# Substitutions in a minibinder against a molybdopterin-dependent oxidoreductase

The target is a molybdopterin-dependent oxidoreductase from Streptomyces, possibly a single domain of it.

Target sequence: MESRYQRSQAAEEVVFDCATSGPQQHRFEGPLLREVVLDAHPLFDVRRRKDRSRFVLAVSGGDGHRTVLAWAEIDADFGDAPVLLATRLDGRDLDTAGSRLVVPVDRCGARYVSAITHVWVGGWPVPA

Starting binder sequence: MKTPEELAEEGYTLKDSMELAGNNVSVIAVEKNGEPIGELYFIKKSLKEKWIKEFEEADEKRRQ

The predicted pose of the binder on its target:
């Protein structure tokens, strides 16, 4: 039985430093990454905190950018960070530009991967 | 990080994907020796199809 629904989009106001442009302030909208994963039968046992804490997400963009999150950063029992797979930026749709990773707790923008192609979710080590 | 070709060459297998309504997210489970080790969540179905095609081509060559 498949899930027919995603959770409603969330919104995050972010402020981060950009080395070339200085401070940036934006509003992003999109699904929470944690909800996308939980809706799709994650391999970890959702009832067991120690199992969940061993998992890693590797986020890849079309330009070769890649970054890593521990699942615990975004899990509600742990870091509870509202990380988004953003589909809108400052009221504009990102369809052709592609989805953007938004990490509100970061002081810099280095983990804001553009044009996301896929996300790997699994335990250590990360093969893909 | 391994490419689809490298995964196929090393004997990993793929298992049924899951599609989420409303966001075009497609999922592939990756297994090794029958054990699931991770999942790939693709933002678009076309990106998943391309990735799978590359995997299947390499997997076919390995078994020849």
């Amino acid at each position: 039985m498949e899930s027919r629904y995603q959770r409603s989009q969330a919104a995050e106001e972010v402020v981060f430093d950009c080395a070339t442009s200085g401070p940036q302030q934006h509003r992003f909208e999109g699904p929470l990454l944690r909800e996308v994963v939980l809706d799709a039968h994650p391999l970890f046992d959702v009832r067991r905190r120690k199992d969940r804490s061993r998992f890693v997400l590797a986020v890849s963009g079309g330009d070769g950018h890649r970054t890593v999150l521990a699942w615990a950063e975004i899990d509600a029992d742990f870091g509870d960070a509202p990380v988004l797979l953003a589909t809108r930026l400052d009221g504009r749709d990102l369809d052709t530009a592609g989805s953007r990773l938004v990490v509100p707790v970061d002081r810099c923008g280095a983990r804001y991967v553009s044009a996301i192609t896929h996300v790997w979710v699994g335990g250590w080590p990360v093969p893909a | 990080m391994k490419t689809p070709e490298e995964l196929a060459e090393e004997g990993y297998t793929l298992k049924d994907s899951m599609e989420l309504a409303g966001n075009n997210v497609s999922v592939i489970a990756v297994e090794k020796n029958g054990e699931p080790i991770g999942e790939l969540y693709f933002i678009k179905k076309s990106l998943k199809e391309k990735w799978i095609k590359e995997f299947e081509e390499a997997d076919e060559k390995r078994r020849q």

All structures and effects on binding described here are computed predictions, not measurements.

## Leucine 40 to valine, phenylalanine 42 to tryptophan

Problem: On the binder's fourth strand, Leu40 rests against target Trp120 and Phe42 against target His118. Would you expect valine and tryptophan, respectively, to loosen the predicted hold?

Solution: Yes, the predicted hold loosens, so the starting design stays. No reliable bound arrangement emerges, and the effects of the two substitutions cannot be separated.

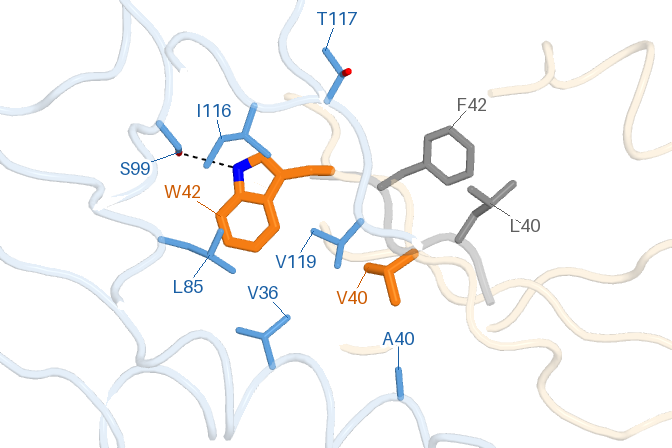
Leucine 40 to valine and phenylalanine 42 to tryptophan, with old side chains gray, new ones orange, and target residues including Ile116 and Val119 blue. Dashes in these pictures mark polar contacts in a single prediction; a bond that most other predictions lack is treated as absent in the text.

## Phenylalanine 42 to alanine

Problem: Binder Phe42 lays its ring against target His118. Does alanine here make a better binder in the prediction?

Solution: No, it is predicted to be far worse, with no dependable placement on the target. Alanine leaves only a methyl group, which suggests that the ring's packing helps anchor the strand.

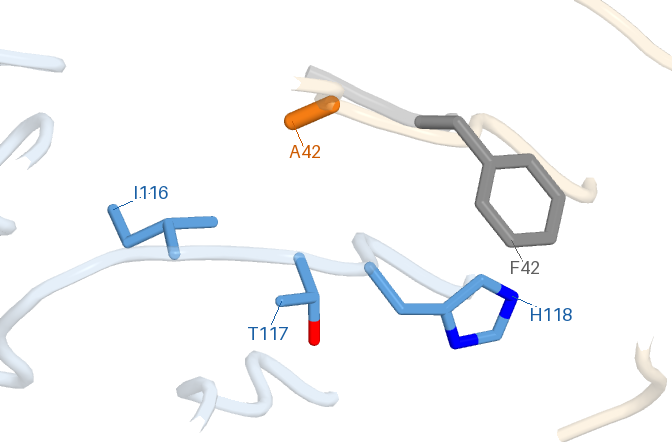
Phenylalanine 42 to alanine, beside target Ile116, Thr117 and His118.

## Methionine 18 to histidine

Problem: Met18, on the binder's second strand, only grazes target Ala40 and His41. Is histidine predicted to make the binder stickier?

Solution: No, it is modelled as about equally sticky, and methionine stays. His18 makes no lasting contact, while binder Tyr12 picks up target Pro127. The original light touch probably contributes little.

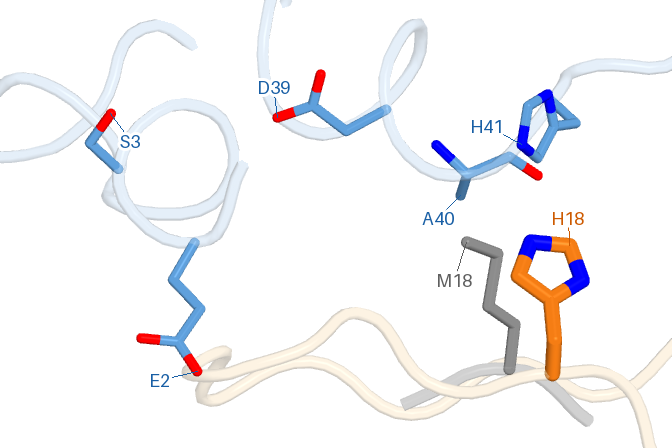
Methionine 18 to histidine, with target Asp39, Ala40 and His41.

## Glutamate 19 to isoleucine, leucine 40 to tyrosine

Problem: Binder Glu19, on the second strand, has no stable partner, while Leu40 meets target Trp120. Are isoleucine at 19 and tyrosine at 40 likely to strengthen predicted binding?

Solution: No, they are predicted to weaken it. The binder docks differently, with Ile19 touching target Val36 and Asp39 and making a backbone hydrogen bond to the latter. Binder Tyr40 meets target Ala40, Val119 and Val121, pairing backbones with Val119. The new arrangement apparently fits less well despite these contacts.

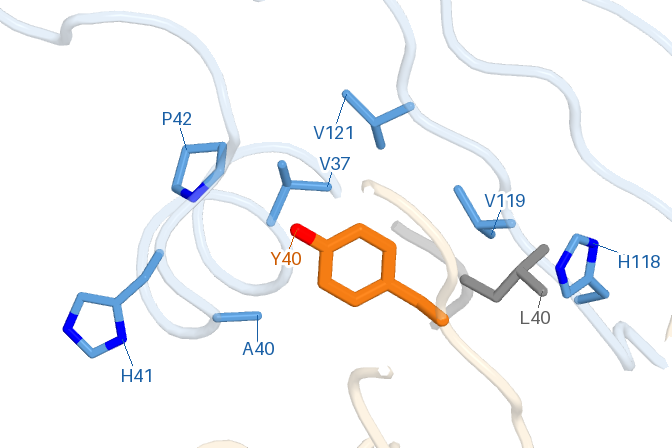
Leucine 40 to tyrosine, with target Ala40, Val119 and Val121.

## Phenylalanine 42 to histidine, isoleucine 43 to asparagine

Problem: Binder Phe42 contacts target His118. In the following loop, Ile43 touches target Ile116 and pairs backbones with Thr117. Do histidine at 42 and asparagine at 43 leave the modelled target more firmly bound?

Solution: No, far less firmly in the prediction, and no trustworthy docking emerges. Both replacements are more polar and may pack poorly here, though neither is tested alone.

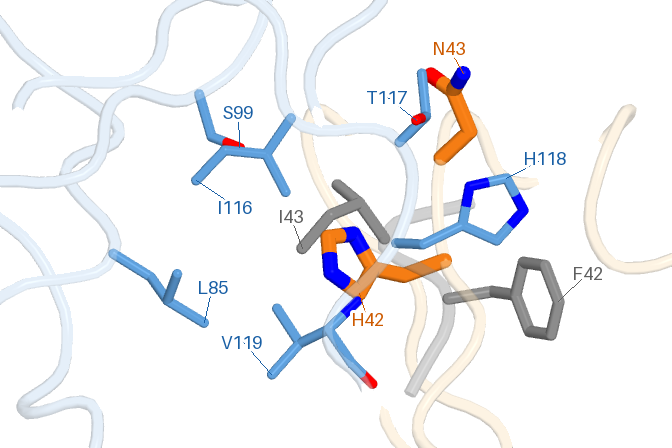
Phenylalanine 42 to histidine and isoleucine 43 to asparagine, near target Ile116, Thr117 and His118.

## Tyrosine 12 to lysine, proline 36 to leucine

Problem: Binder loop residue Tyr12 has no persistent contact, and fourth-strand Pro36 leans on target Leu43. Would you expect lysine at 12 and leucine at 36 to loosen the computed hold?

Solution: Yes, the computed hold loosens. Lys12 finds no partner, Leu36 still meets target Leu43, and binder Lys32 gains packing and a hydrogen bond to target Ala128. These contacts do not explain the decline.

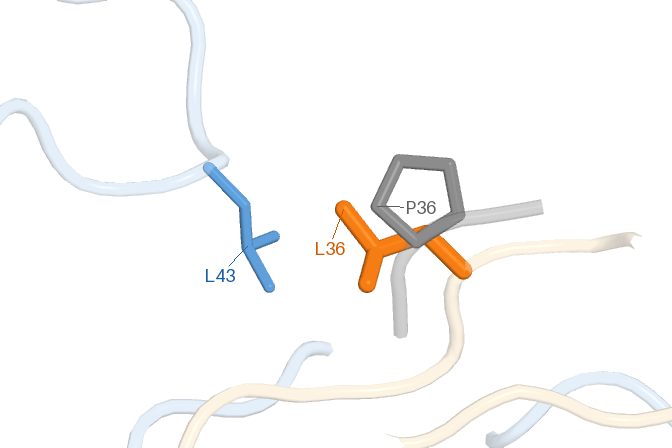
Proline 36 to leucine, beside target Leu43.

## Lysine 2 to proline, glycine 38 to leucine

Problem: Lys2, in the binder's opening loop, has no regular contact, while fourth-strand Gly38 skims target Leu43, Trp120, Val121 and Gly122. Do proline at 2 and leucine at 38 make a better predicted binder?

Solution: No, the prediction is for a worse one, with an uncertain position on the target. Leucine may crowd the spot where glycine lets the chains approach, although the proline could also contribute.

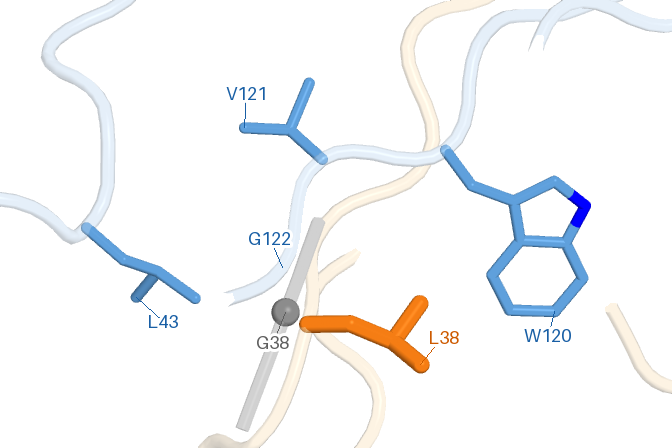
Glycine 38 to leucine, with target Leu43, Trp120, Val121 and Gly122.

## Leucine 20 to threonine

Problem: Leu20, on the binder's second strand, brushes target Ala40. Does threonine make the modelled binder stickier?

Solution: No, predicted stickiness is about the same, and leucine stays. Thr20 holds no steady contact, while binder Tyr12 reaches target Pro127. In this design, a smaller polar residue seems to have little packing to lose.

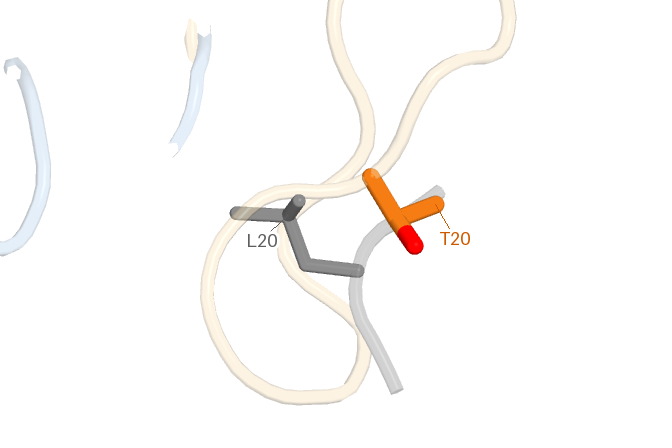
Leucine 20 to threonine, with the old binder laid onto the new pose and no target residue close enough to draw.

## Proline 36 to phenylalanine, glycine 38 to tyrosine

Problem: Binder Pro36 sits against target Leu43, and Gly38 lightly touches that residue and the target strand around Trp120. Are phenylalanine at 36 and tyrosine at 38 likely to strengthen computed binding?

Solution: No, binding is expected to weaken. Phe36 keeps the contact with target Leu43, and Tyr38 lies against target Trp120. Every variant enlarging either position fares worse, hinting that proline and glycine suit the local shape, though no substitution is isolated.

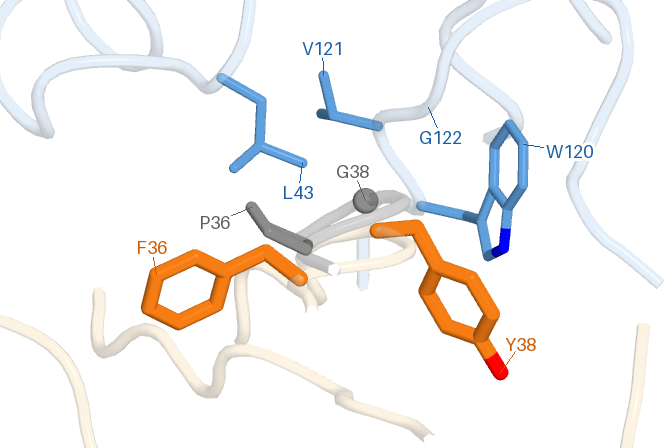
Proline 36 to phenylalanine and glycine 38 to tyrosine, near target Leu43 and Trp120.

## Leucine 20 to methionine, tyrosine 41 to glutamate

Problem: Binder Leu20 just reaches target Ala40. Fourth-strand Tyr41 nestles among target Val37, Ala40 and Val121 and pairs backbones with Val119. Is the target predicted to be held more firmly with methionine at 20 and glutamate at 41?

Solution: No, the predicted hold is far less firm, with no convincing bound structure. Putting a charge into a nonpolar patch in place of a ring is the likely cause, although methionine's share is unknown.

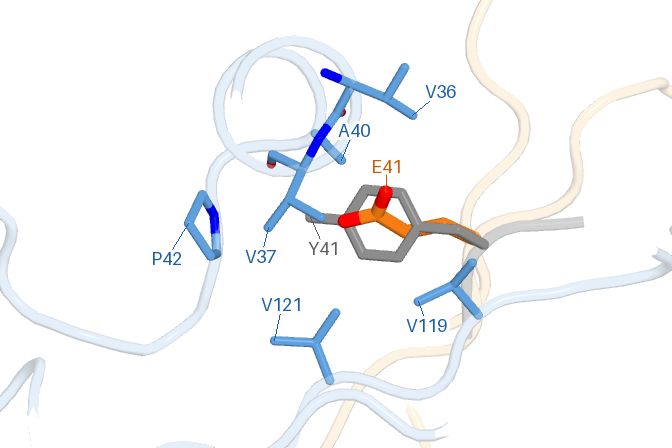
Tyrosine 41 to glutamate, among target Val37, Ala40, Val119 and Val121.

## Isoleucine 43 to proline

Problem: Binder Ile43 touches target Ile116 and shares a backbone hydrogen bond with Thr117. Would you expect proline to loosen the modelled hold?

Solution: No, the modelled hold tightens, and this variant becomes the best design so far. Pro43 gives up the hydrogen bond but fits against target Ser99 and Ile116. Binder Lys44 now hydrogen-bonds to the backbone of target Asp95, and binder Leu20 and Asn23 settle onto target Ala40 and Pro31, respectively. Proline restricts backbone rotation and may fix the loop in a favorable shape.

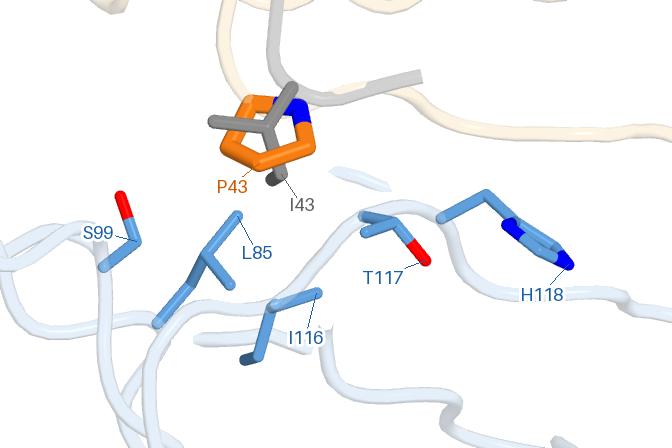
Isoleucine 43 to proline, with target Ser99, Ile116 and Thr117.

## Isoleucine 37 to valine, glutamate 39 to glutamine

Problem: On the binder's fourth strand, Ile37 contacts target Trp120 and Pro127, while Glu39 touches target Leu43 and pairs backbones with Val121. Do valine at 37 and glutamine at 39 make a better predicted binder?

Solution: Yes, the prediction improves, and both are carried forward with Pro43. Val37 retains only target Pro127. Gln39 keeps glutamate's contacts and adds hydrogen bonds to the backbone of target Ala40 and His41. Its amide can donate hydrogen bonds where a carboxylate cannot, a plausible reason for the gain, though valine may also matter.

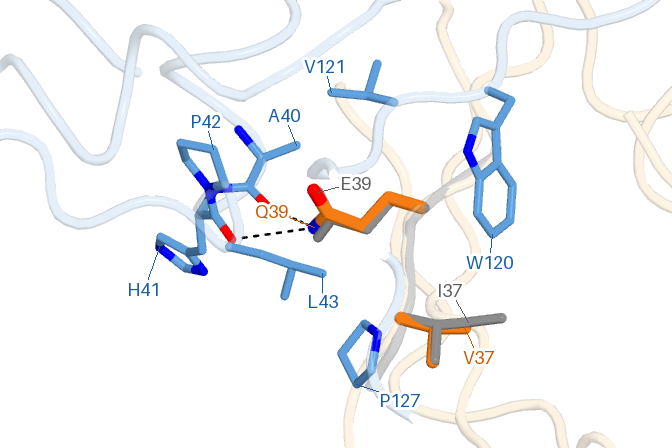
Isoleucine 37 to valine and glutamate 39 to glutamine, with target Ala40, His41, Trp120 and Pro127.

## Glutamine 39 to glutamate, phenylalanine 42 to isoleucine

Problem: Binder Gln39 bonds to the backbone of target Ala40 and His41, and Phe42 covers target His118. Do glutamate at 39 and isoleucine at 42 make the computed binder stickier?

Solution: No, it is predicted to be far less sticky. Glu39 loses those bonds, and Ile42 scarcely reaches target Thr117 and His118. Binder Met1 and Leu47 also let go of target Trp120 and Thr117, respectively. The drop fits the need for a ring suggested by alanine at 42, probably compounded by the lost bonds.

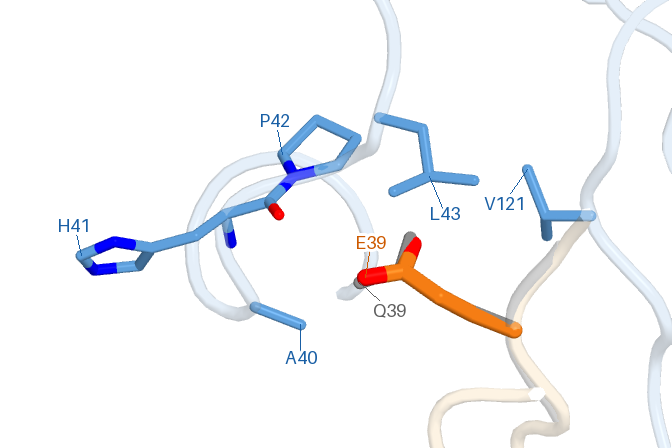
Glutamine 39 to glutamate, near target Ala40, His41 and Leu43.

## Valine 27 to isoleucine, leucine 40 to tyrosine

Problem: Val27, on the binder's third strand, touches target Ala40, while binder Leu40 lies against target His118 and Trp120. Are isoleucine at 27 and tyrosine at 40 likely to strengthen modelled binding?

Solution: No, they are predicted to weaken it greatly. Both positions keep their partners. Binder Met1 and Met18 gain target Ala58 and His41, respectively, while binder Val37 loses target Pro127. The contacts hardly explain so large a fall, but the added bulk may strain a close fit.

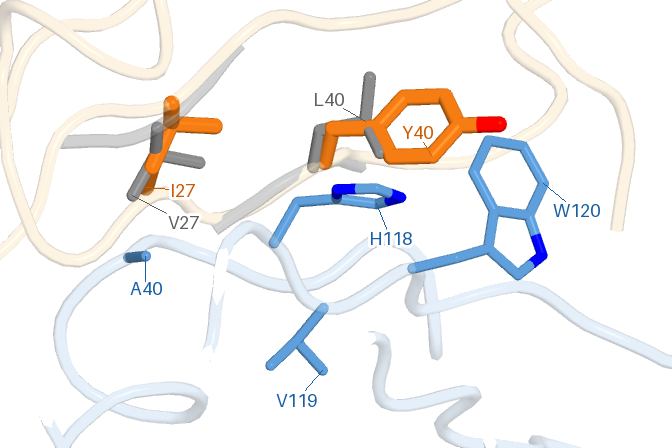
Valine 27 to isoleucine and leucine 40 to tyrosine, with target Ala40, His118 and Trp120.

## Leucine 20 to lysine

Problem: In the best design so far, binder Leu20 rests on target Val36, Asp39 and Ala40. Does lysine leave the target more firmly bound in the prediction?

Solution: No, it is modelled as less firmly bound. Lys20 lies near the similarly charged target Arg4. Binder Met18 and Val27 lose target Ala40, and Asn23 loses target Pro31, although binder Trp51 gains target His118. Repulsion and lost packing probably both count. The tolerated threonine is uncharged and replaces a leucine that is much less engaged.

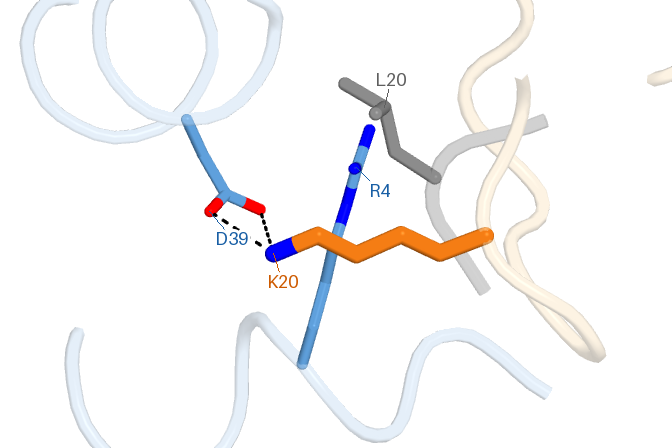
Leucine 20 to lysine, with the old binder laid onto the new pose near target Arg4 and Asp39.

## Aspartate 16 to lysine, glutamine 39 to glutamate

Problem: Binder loop residue Asp16 has no consistent partner, while Gln39 bonds to the target backbone at Ala40 and His41. Would you expect lysine at 16 and glutamate at 39 to loosen the predicted hold?

Solution: Yes, it is predicted to loosen. Lys16 stays free, and binder Lys32 gains target Ala128. Glu39 keeps target Leu43 and Val121 but again loses the amide's bonds, which supports a role for glutamine without isolating it.

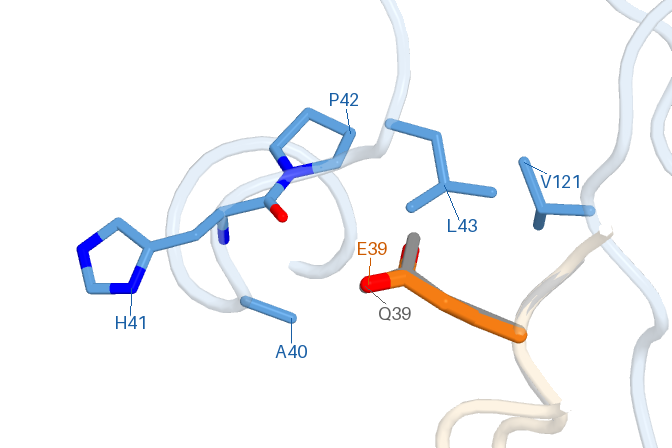
Glutamine 39 to glutamate, with target Ala40, His41, Leu43 and Val121.

## Glycine 22 to lysine, asparagine 23 to tyrosine

Problem: In a binder loop, Gly22 grazes target Arg7 and Gln9, and Asn23 touches target Pro31 and Val36. Are lysine at 22 and tyrosine at 23 predicted to make the binder stickier?

Solution: Yes, it is modelled as stickier, and both are kept. Lys22 forms a salt bridge with target Asp39. Tyr23 spreads over target Pro31, Glu35, Val36 and Asp39 and hydrogen-bonds to that aspartate. Together, the complementary charge and broad ring seem to outweigh binder Leu20's lost contact with target Val36.

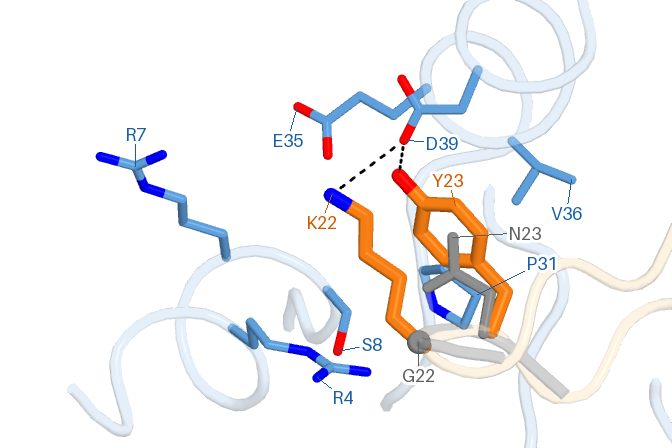
Glycine 22 to lysine and asparagine 23 to tyrosine, with target Pro31, Glu35, Val36 and Asp39.

## Alanine 21 to glutamine, asparagine 24 to glycine

Problem: Neither Ala21, in the same binder loop, nor Asn24, on the third strand, holds a steady contact. Are glutamine at 21 and glycine at 24 likely to strengthen predicted binding?

Solution: No, the predicted effect is about neutral, and neither is kept. Gln21 merely brushes target Arg4, and Gly24 target Tyr5, probably too lightly to matter.

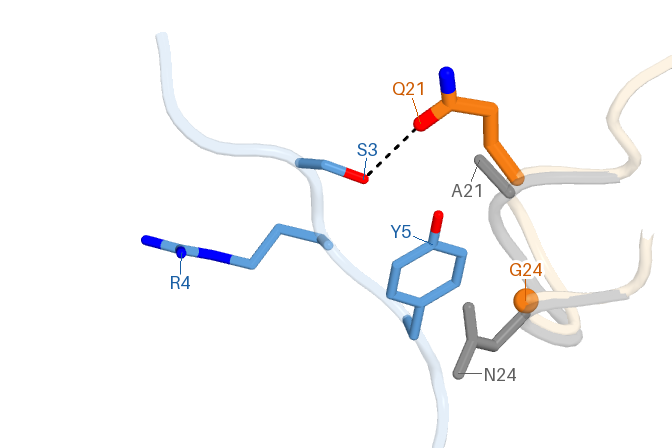
Alanine 21 to glutamine and asparagine 24 to glycine, near target Ser3, Arg4 and Tyr5.

## What this target wants from a binder

The best design overall carries Lys22, Tyr23, Val37, Gln39 and Pro43. Its interface is confidently modelled, and it is predicted to bind far better than the starting design.

Final binder sequence: MKTPEELAEEGYTLKDSMELAKYNVSVIAVEKNGEPVGQLYFPKKSLKEKWIKEFEEADEKRRQ

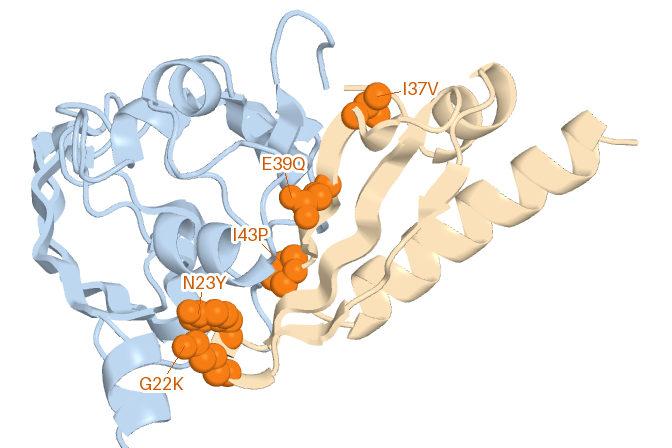
The whole final complex, with the target pale blue, the binder pale orange, and side chains that differ from the start as orange spheres.

The predictions favor a binder strand that pairs backbones with target Val119 and Val121. Along it, they favor an amide at 39 for the backbone of target Ala40 and His41, leucine at 40 against target His118 and Trp120, tyrosine at 41 in the nonpolar patch, and phenylalanine at 42 on target His118, followed by proline at 43. Single substitutions support the last two most directly. Beside the target helix, they favor a positive charge at 22 together with tyrosine at 23, both engaging target Asp39.

The predictions argue against removing the binder's ring at 42 or placing lysine at 20, near target Arg4. Paired substitutions also caution against negative charge at binder positions 39 and 41 and extra bulk at 27, 36, 38 and 40.